Biochemist: Which surface does this 84-residue minibinder cover on its target, a DUF4180 domain-containing protein?

The target sequence is MEIKIHSFNDLQIAEILAEGIVIATIEDGTDLAGTVYYQGVDNLLVYEKNITPAFFDLTTGMAGEILQKFSNFRLRLAIIGDFSTYSGKSIRDFMVESNRTGHIHFVASKAEAIEKLSA

The starting binder is GLTDEEFLRLFDAAVDEVEADVKAGKLDAEELKRSGPDGVLIAAKEPFERVAKKYGVKGEDLEKLIAMAVRGSKRLFEKVKRKI

Computed backbone of the complex, before any changes:
Amino acid sequence: MEIKIHSFNDLQIAEILAEGIVIATIEDGTDLAGTVYYQGVDNLLVYEKNITPAFFDLTTGMAGEILQKFSNFRLRLAIIGDFSTYSGKSIRDFMVESNRTGHIHFVASKAEAIEKLSA
Amino acid sequence: GLTDEEFLRLFDAAVDEVEADVKAGKLDAEELKRSGPDGVLIAAKEPFERVAKKYGVKGEDLEKLIAMAVRGSKRLFEKVKRKI
Repeated sequence: MEIKIHSFNDLQIAEILAEGIVIATIEDGTDLAGTVYYQGVDNLLVYEKNITPAFFDLTTGMAGEILQKFSNFRLRLAIIGDFSTYSGKSIRDFMVESNRTGHIHFVASKAEAIEKLSA
Repeated sequence: GLTDEEFLRLFDAAVDEVEADVKAGKLDAEELKRSGPDGVLIAAKEPFERVAKKYGVKGEDLEKLIAMAVRGSKRLFEKVKRKI
């Protein structure tokens, strides 16, 4: 896993670069949040492909636990992926509400992620 | 690189710096006790930075110290609670 820091004026974004799953458990997500926080960066960019599918199954509770940790550290998160493939009402409603409230963004590209985290 | 024993001493030094911040009025003892592991980990960031700076901890050793603080947040919370 590599962490690449992007700087845009006063904004710093930590991009997570990896070949495989880096958030496989709740502990992986919470450790990542703490690590990014201690590096002094408030914005995290993660690819859907690097997150276990269980995160996107709301019945596991995994998303709720990890995102609560991000909220506790006042970190903002963008997840980059192809979310058009999710057809369940609950997961779609969750993604829409998350995008509206502004701490967690589900986006299709790095450029969109940077735009949302810069707002 | 630092030994496991040296990392534990640095961790304990950071706990002492949190206690010092409480005694100086920079941190509130009752609020920290209520905040749990996450709140204490937040409060300990500057203490860990001060310890790392004081002992010249850099690069890979600094990364290991950060990982120890983050993964050990429950232990950090318990150690801080005992001191304050």

Structural biologist: A mostly helical one. Binder helix 3 lies against the target's aromatic Tyr37, Tyr38 and Phe73 and reaches Lys69 and Asn72, while helix 4 meets target Asp31, Gly34 and Tyr38. All structures and binding outcomes here are computed predictions, with no experiments behind them.

Biochemist: The first step is I42V, in helix 3, where binder Ile42 rests against target Tyr37 and Phe73. Is it worth synthesizing for tighter binding?

Structural biologist: No, it is predicted to bind worse. No reliable bound arrangement emerges, so I can only infer that valine, one carbon smaller, reaches those rings less well. The starting design remains the incumbent, the best so far and the basis for the next mutation.

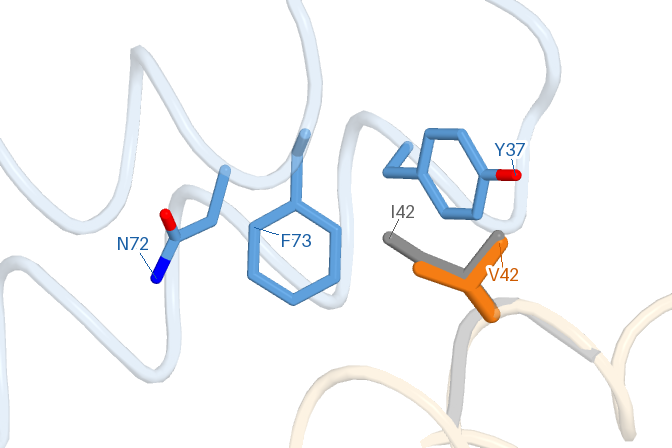
I42V beside target Tyr37, Asn72 and Phe73, with the old side chain gray, the new one orange and target residues blue. The close-ups each come from a single predicted structure, whose polar contacts are dashed; the description keeps to bonds found in a majority of the models.

Biochemist: Binder Arg71, in helix 4, forms a salt bridge with target Asp31. True or false: R71K binds less tightly than the incumbent.

Structural biologist: False; it is predicted to bind more tightly, and R71K is carried forward. Lysine makes the same salt bridge, so the contacts alone don't explain the gain.

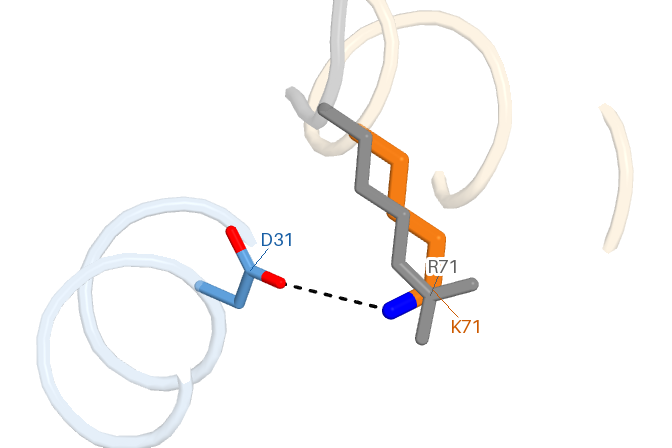
R71K beside target Asp31.

Biochemist: Binder Lys45, in helix 3, lies against target Tyr37 and Tyr38, with a backbone hydrogen bond to Tyr38. What happens with K45N?

Structural biologist: Predicted binding drops sharply, and the binder can't be placed with confidence. Short, polar asparagine probably can't replace the long hydrocarbon stretch that lysine lays against the rings.

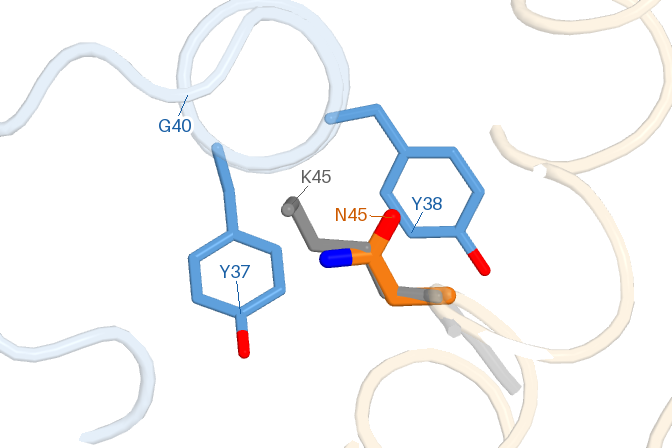
K45N with target Tyr37, Tyr38 and Gly40.

Biochemist: Say I42H replaces the binder isoleucine touching target Tyr37 and Phe73. Gain, loss or no real change?

Structural biologist: A large predicted loss, with no dependable model of the complex. A polar imidazole may be a poor substitute for hydrocarbon on this aromatic patch.

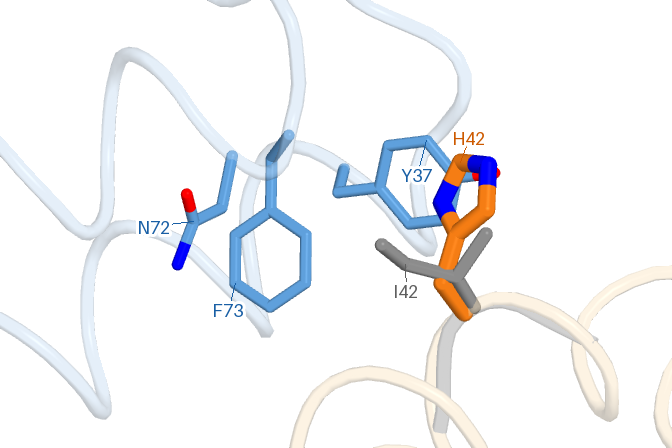
I42H, overlaid on the incumbent's pose, with target Tyr37, Asn72 and Phe73.

Biochemist: K71Y changes the binder lysine paired with target Asp31. Is that enhancing, neutral or detrimental?

Structural biologist: Strongly detrimental to computed affinity. The variant's placement is uncertain, but tyrosine is bulky and lacks the positive charge, which likely matters opposite a carboxylate.

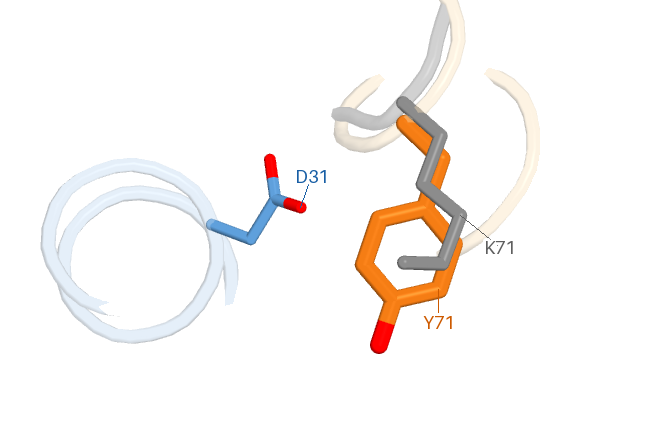
K71Y beside target Asp31.

Biochemist: Binder Asp38, in helix 3, contacts target Lys69 and Phe73 and makes a salt bridge with that lysine. Would D38P make the binder better?

Structural biologist: Probably not; the prediction is worse. Proline only grazes target Lys69 and Asn72, and the missing charge pair is a plausible cause.

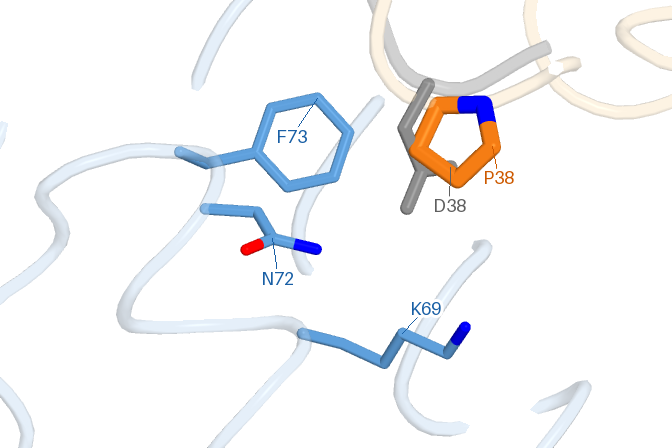
D38P with target Lys69, Asn72 and Phe73.

Biochemist: Binder Glu63, in helix 4, has no consistent contact with the target. Is E63Q worth making for tighter binding?

Structural biologist: Yes, likely so: predicted binding improves, and E63Q joins R71K in the incumbent. Glutamine hydrogen-bonds to target Gln39. Its amide can donate as well as accept, and shedding a negative charge may also help against a partly acidic helix.

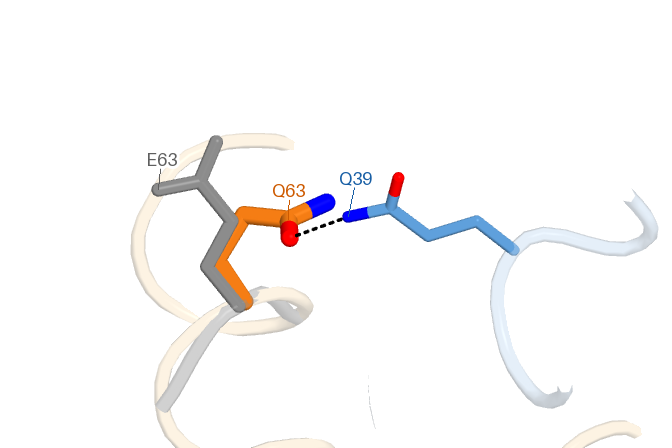
E63Q beside target Gln39.

Biochemist: K45Y replaces the binder lysine lying along target Tyr37 and Tyr38. True or false: it binds less tightly than the incumbent.

Structural biologist: True, according to the prediction. Tyrosine still touches both rings and keeps the backbone hydrogen bond to target Tyr38, so the contacts offer no clear explanation. A flexible chain may simply fit better than a rigid ring.

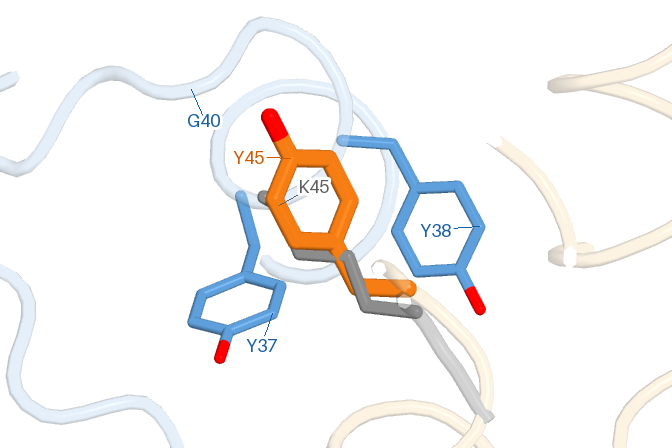
K45Y with target Tyr37, Tyr38 and Gly40.

Biochemist: Binder Val70, in helix 4, sits against target Asp31 and Gly34. What happens to binding with V70A?

Structural biologist: It is expected to decrease. Alanine touches target Gly34 and Thr35, while binder Lys71 now leans on Asp31. Glycine has no side chain, and valine probably fills the space above it better than alanine does.

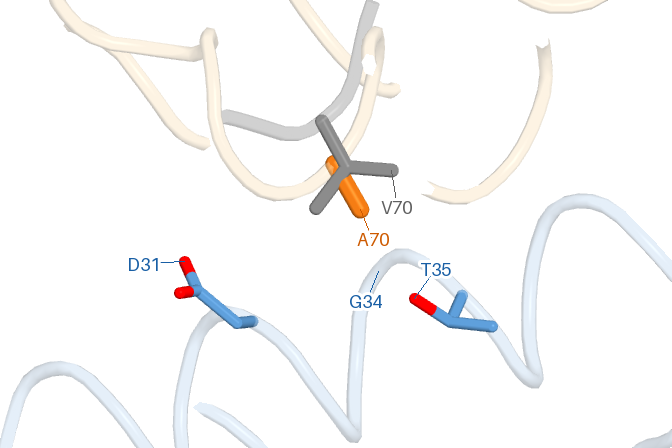
V70A with target Asp31, Gly34 and Thr35.

Biochemist: Binder Ser73, also in helix 4, makes no lasting target contact. Say we introduce S73R: gain, loss or no real change?

Structural biologist: A large predicted gain, and S73R enters the incumbent. Arginine forms salt bridges with target Glu27 and Asp31 and rests on Thr30. Its length and charge apparently let it engage an acidic patch beyond serine's reach. Elsewhere, binder Ile42 gains a backbone hydrogen bond to target Tyr37, and binder Asp38 loses a hydrogen bond to target Asn72.

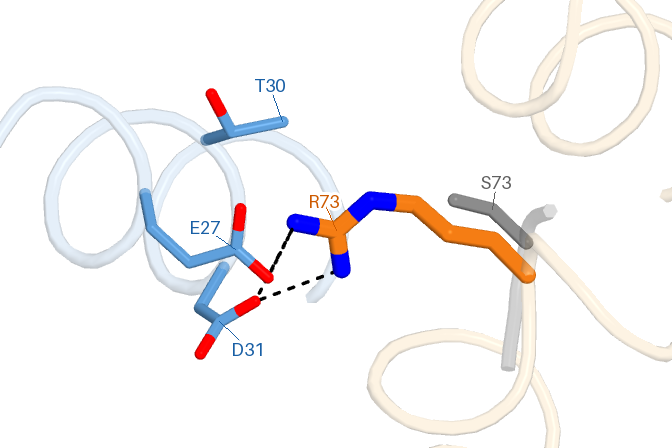
S73R with target Glu27, Thr30 and Asp31.

Biochemist: The next step, R73N, replaces that arginine on target Glu27, Thr30 and Asp31. Enhancing, neutral or detrimental?

Structural biologist: Highly detrimental in the prediction. Asparagine finds no stable partner, presumably being too short and uncharged. Binder Ile42 also loses its backbone bond to target Tyr37, though binder Asp38 gains packing against target Lys69.

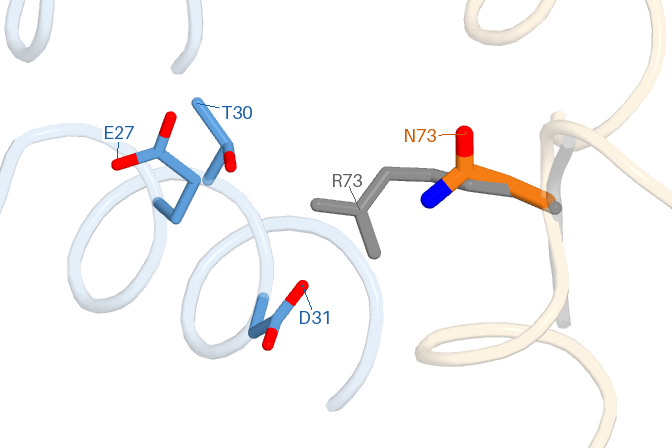
R73N with target Glu27, Thr30 and Asp31.

Biochemist: Binder Leu41, in helix 3, nestles against target Tyr38 and Phe73, with a backbone hydrogen bond to Tyr38. Would L41Q improve things?

Structural biologist: Probably not; modelled binding is far worse, with no trustworthy docked position. A polar amide likely can't stand in for leucine's hydrophobic contact with those rings.

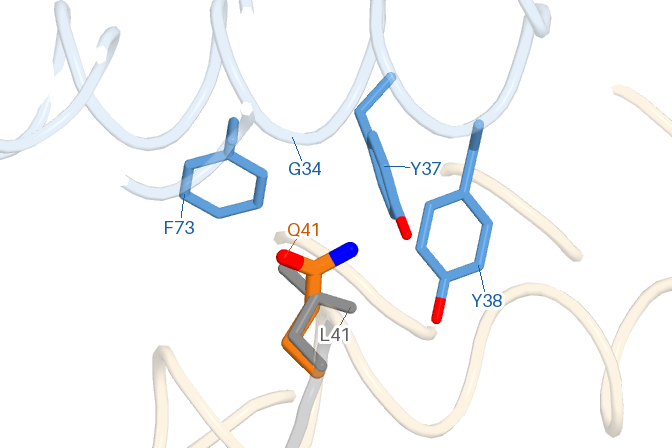
L41Q, overlaid on the incumbent's pose, with target Gly34, Tyr37, Tyr38 and Phe73.

Biochemist: Binder Ile66, in helix 4, touches target Tyr38. If I want tighter binding, is I66H worth synthesizing?

Structural biologist: Probably not; predicted binding is about the same, so the incumbent stays. Histidine also touches Tyr38, although binder Gln63 loses its hydrogen bond to target Gln39. This contact with the ring seems to tolerate a polar side chain.

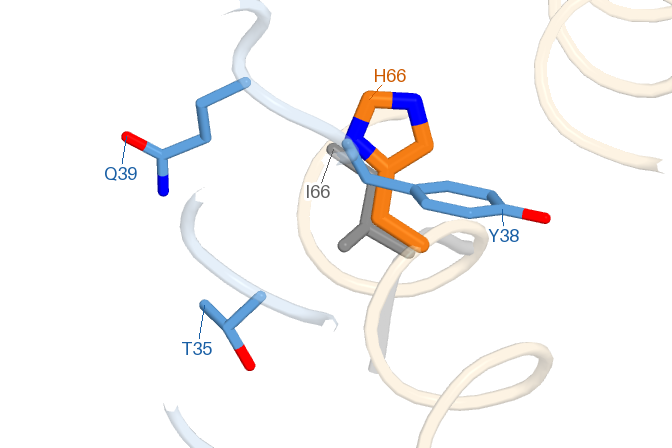
I66H with target Thr35, Tyr38 and Gln39.

Biochemist: In the incumbent, binder Asp38 has its salt bridge to target Lys69. True or false: D38Q binds less tightly.

Structural biologist: True, it is predicted to be weaker. Glutamine hydrogen-bonds to the backbone of target Lys69 and contacts Phe73, but these apparently don't make up for the charge pair. That reading fits proline too.

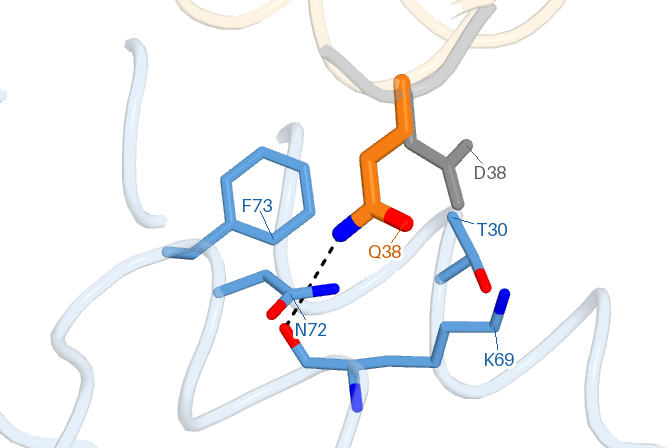
D38Q with target Thr30, Lys69, Asn72 and Phe73.

Biochemist: What happens if R73F replaces the binder arginine that bridges target Glu27 and Asp31 and touches Thr30?

Structural biologist: Computed binding falls steeply. The new ring holds no steady contact, suggesting that bulk can't substitute for charge. Binder Asp38 gains packing on target Lys69 and a hydrogen bond to Asn72, while binder Ile42 loses its backbone bond to target Tyr37.

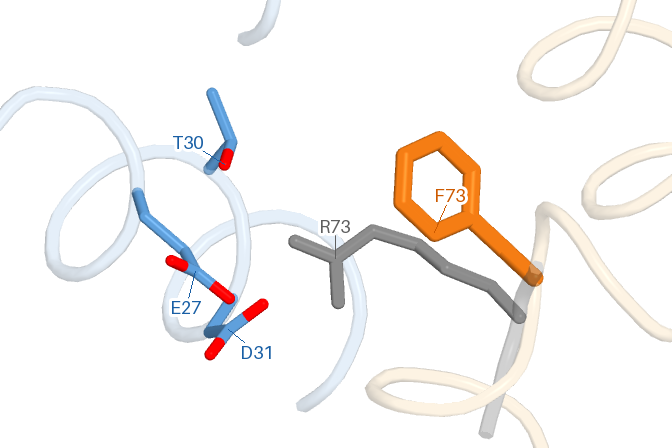
R73F with target Glu27, Thr30 and Asp31.

Biochemist: Binder Ile42 now contacts target Tyr37, Asn72 and Phe73, with that backbone bond to Tyr37. Say we make I42W: gain, loss or no real change?

Structural biologist: A predicted loss. Tryptophan keeps the backbone bond and touches both rings, adds a hydrogen bond to target Tyr37, and trades Asn72 for Arg74. Those contacts don't readily explain it, but with valine and histidine also worse, isoleucine's particular shape may matter.

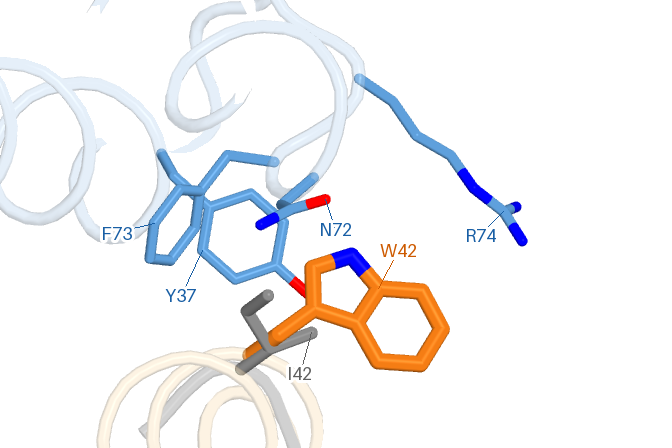
I42W with target Tyr37, Asn72, Phe73 and Arg74.

Biochemist: How would you classify R73Y, another mutation of the binder arginine on target Glu27, Thr30 and Asp31: enhancing, neutral or detrimental?

Structural biologist: Detrimental, by a wide predicted margin. Tyrosine doesn't settle against the target, and binder Asp38 picks up the same contacts as with phenylalanine. This time binder Ile42 keeps its backbone bond, which points to arginine's lost contacts as the common cause.

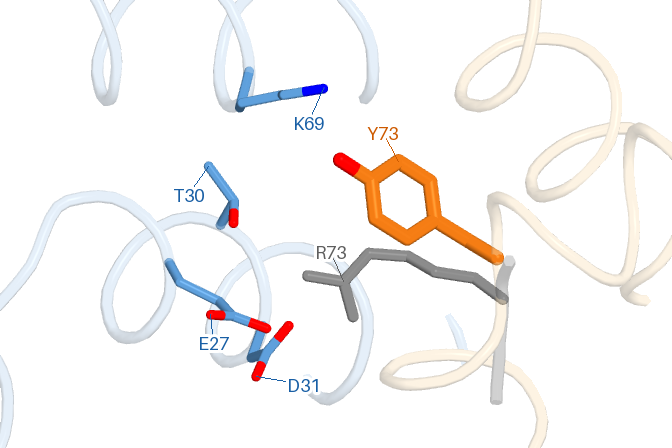
R73Y with target Glu27, Thr30, Asp31 and Lys69.

Biochemist: Would I66K, at the binder isoleucine next to target Tyr38, make a better binder?

Structural biologist: Probably not; the prediction is essentially unchanged, and isoleucine stays. Lysine lies against target Tyr38 and hydrogen-bonds to its backbone. The extra bond brings no evident benefit, perhaps because it displaces bonds to water.

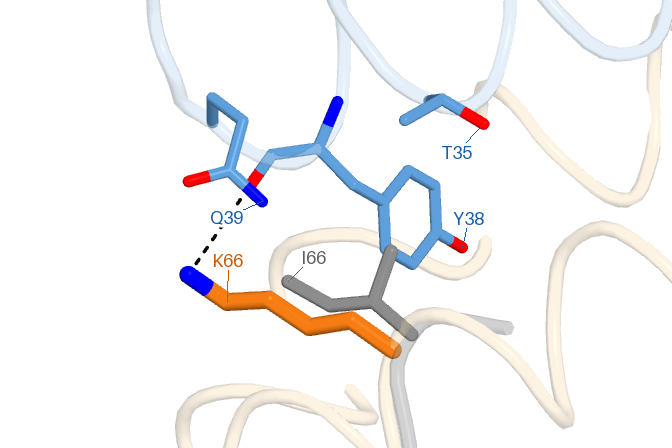
I66K with target Thr35, Tyr38 and Gln39.

Biochemist: L41R changes the binder leucine set against target Tyr38 and Phe73. Is it worth synthesizing for tighter binding?

Structural biologist: No, it is predicted to bind far worse, and no convincing complex emerges. As with glutamine, the likely problem is a polar group, here a large charged one, in a hydrophobic spot.

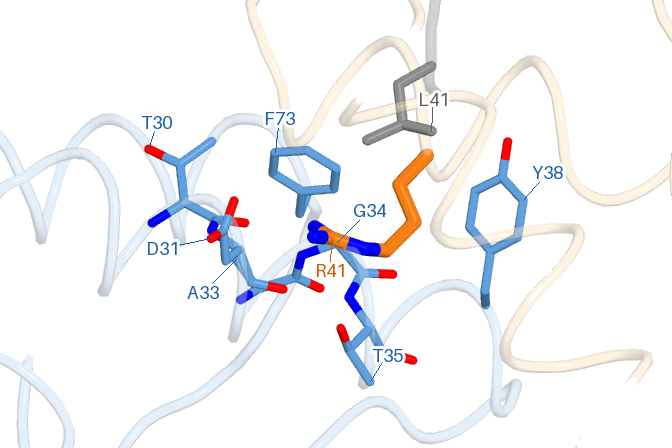
L41R, overlaid on the incumbent's pose, with target residues including Asp31, Gly34, Tyr38 and Phe73.

Biochemist: Which design comes out best overall?

Structural biologist: The one carrying E63Q, R71K and S73R. It is predicted to bind far better than the start, with a confidently modelled interface.

Its sequence is GLTDEEFLRLFDAAVDEVEADVKAGKLDAEELKRSGPDGVLIAAKEPFERVAKKYGVKGEDLQKLIAMAVKGRKRLFEKVKRKI

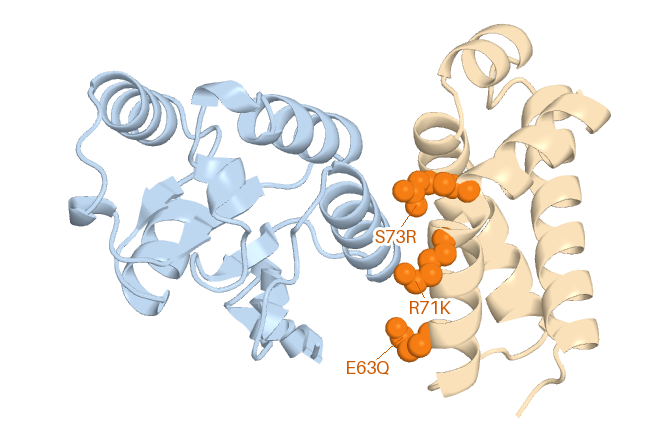
The whole final complex, with the target pale blue, the binder pale orange and the side chains from E63Q, R71K and S73R as orange spheres.

Biochemist: So what does this target want from a binder?

Structural biologist: The predictions favor hydrocarbon against the target's aromatic patch of Tyr37, Tyr38 and Phe73. Binder Leu41, Ile42 and the long chain of Lys45 supply it, along with Phe48, which no step tests. Binder Val70 covers target Gly34, and position 66 is tolerant, taking histidine or lysine with little change.

Around that patch, they favor matched charges and polar partners: binder Arg73 reaching target Glu27 and Asp31, binder Lys71 with target Asp31, binder Asp38 with target Lys69, and binder Gln63 with target Gln39.

In the binder, they disfavor polar replacements at 41, a shorter side chain or a ring at 42 or 45, trimming 70 to alanine, and removing the charge at 38, 71 or 73.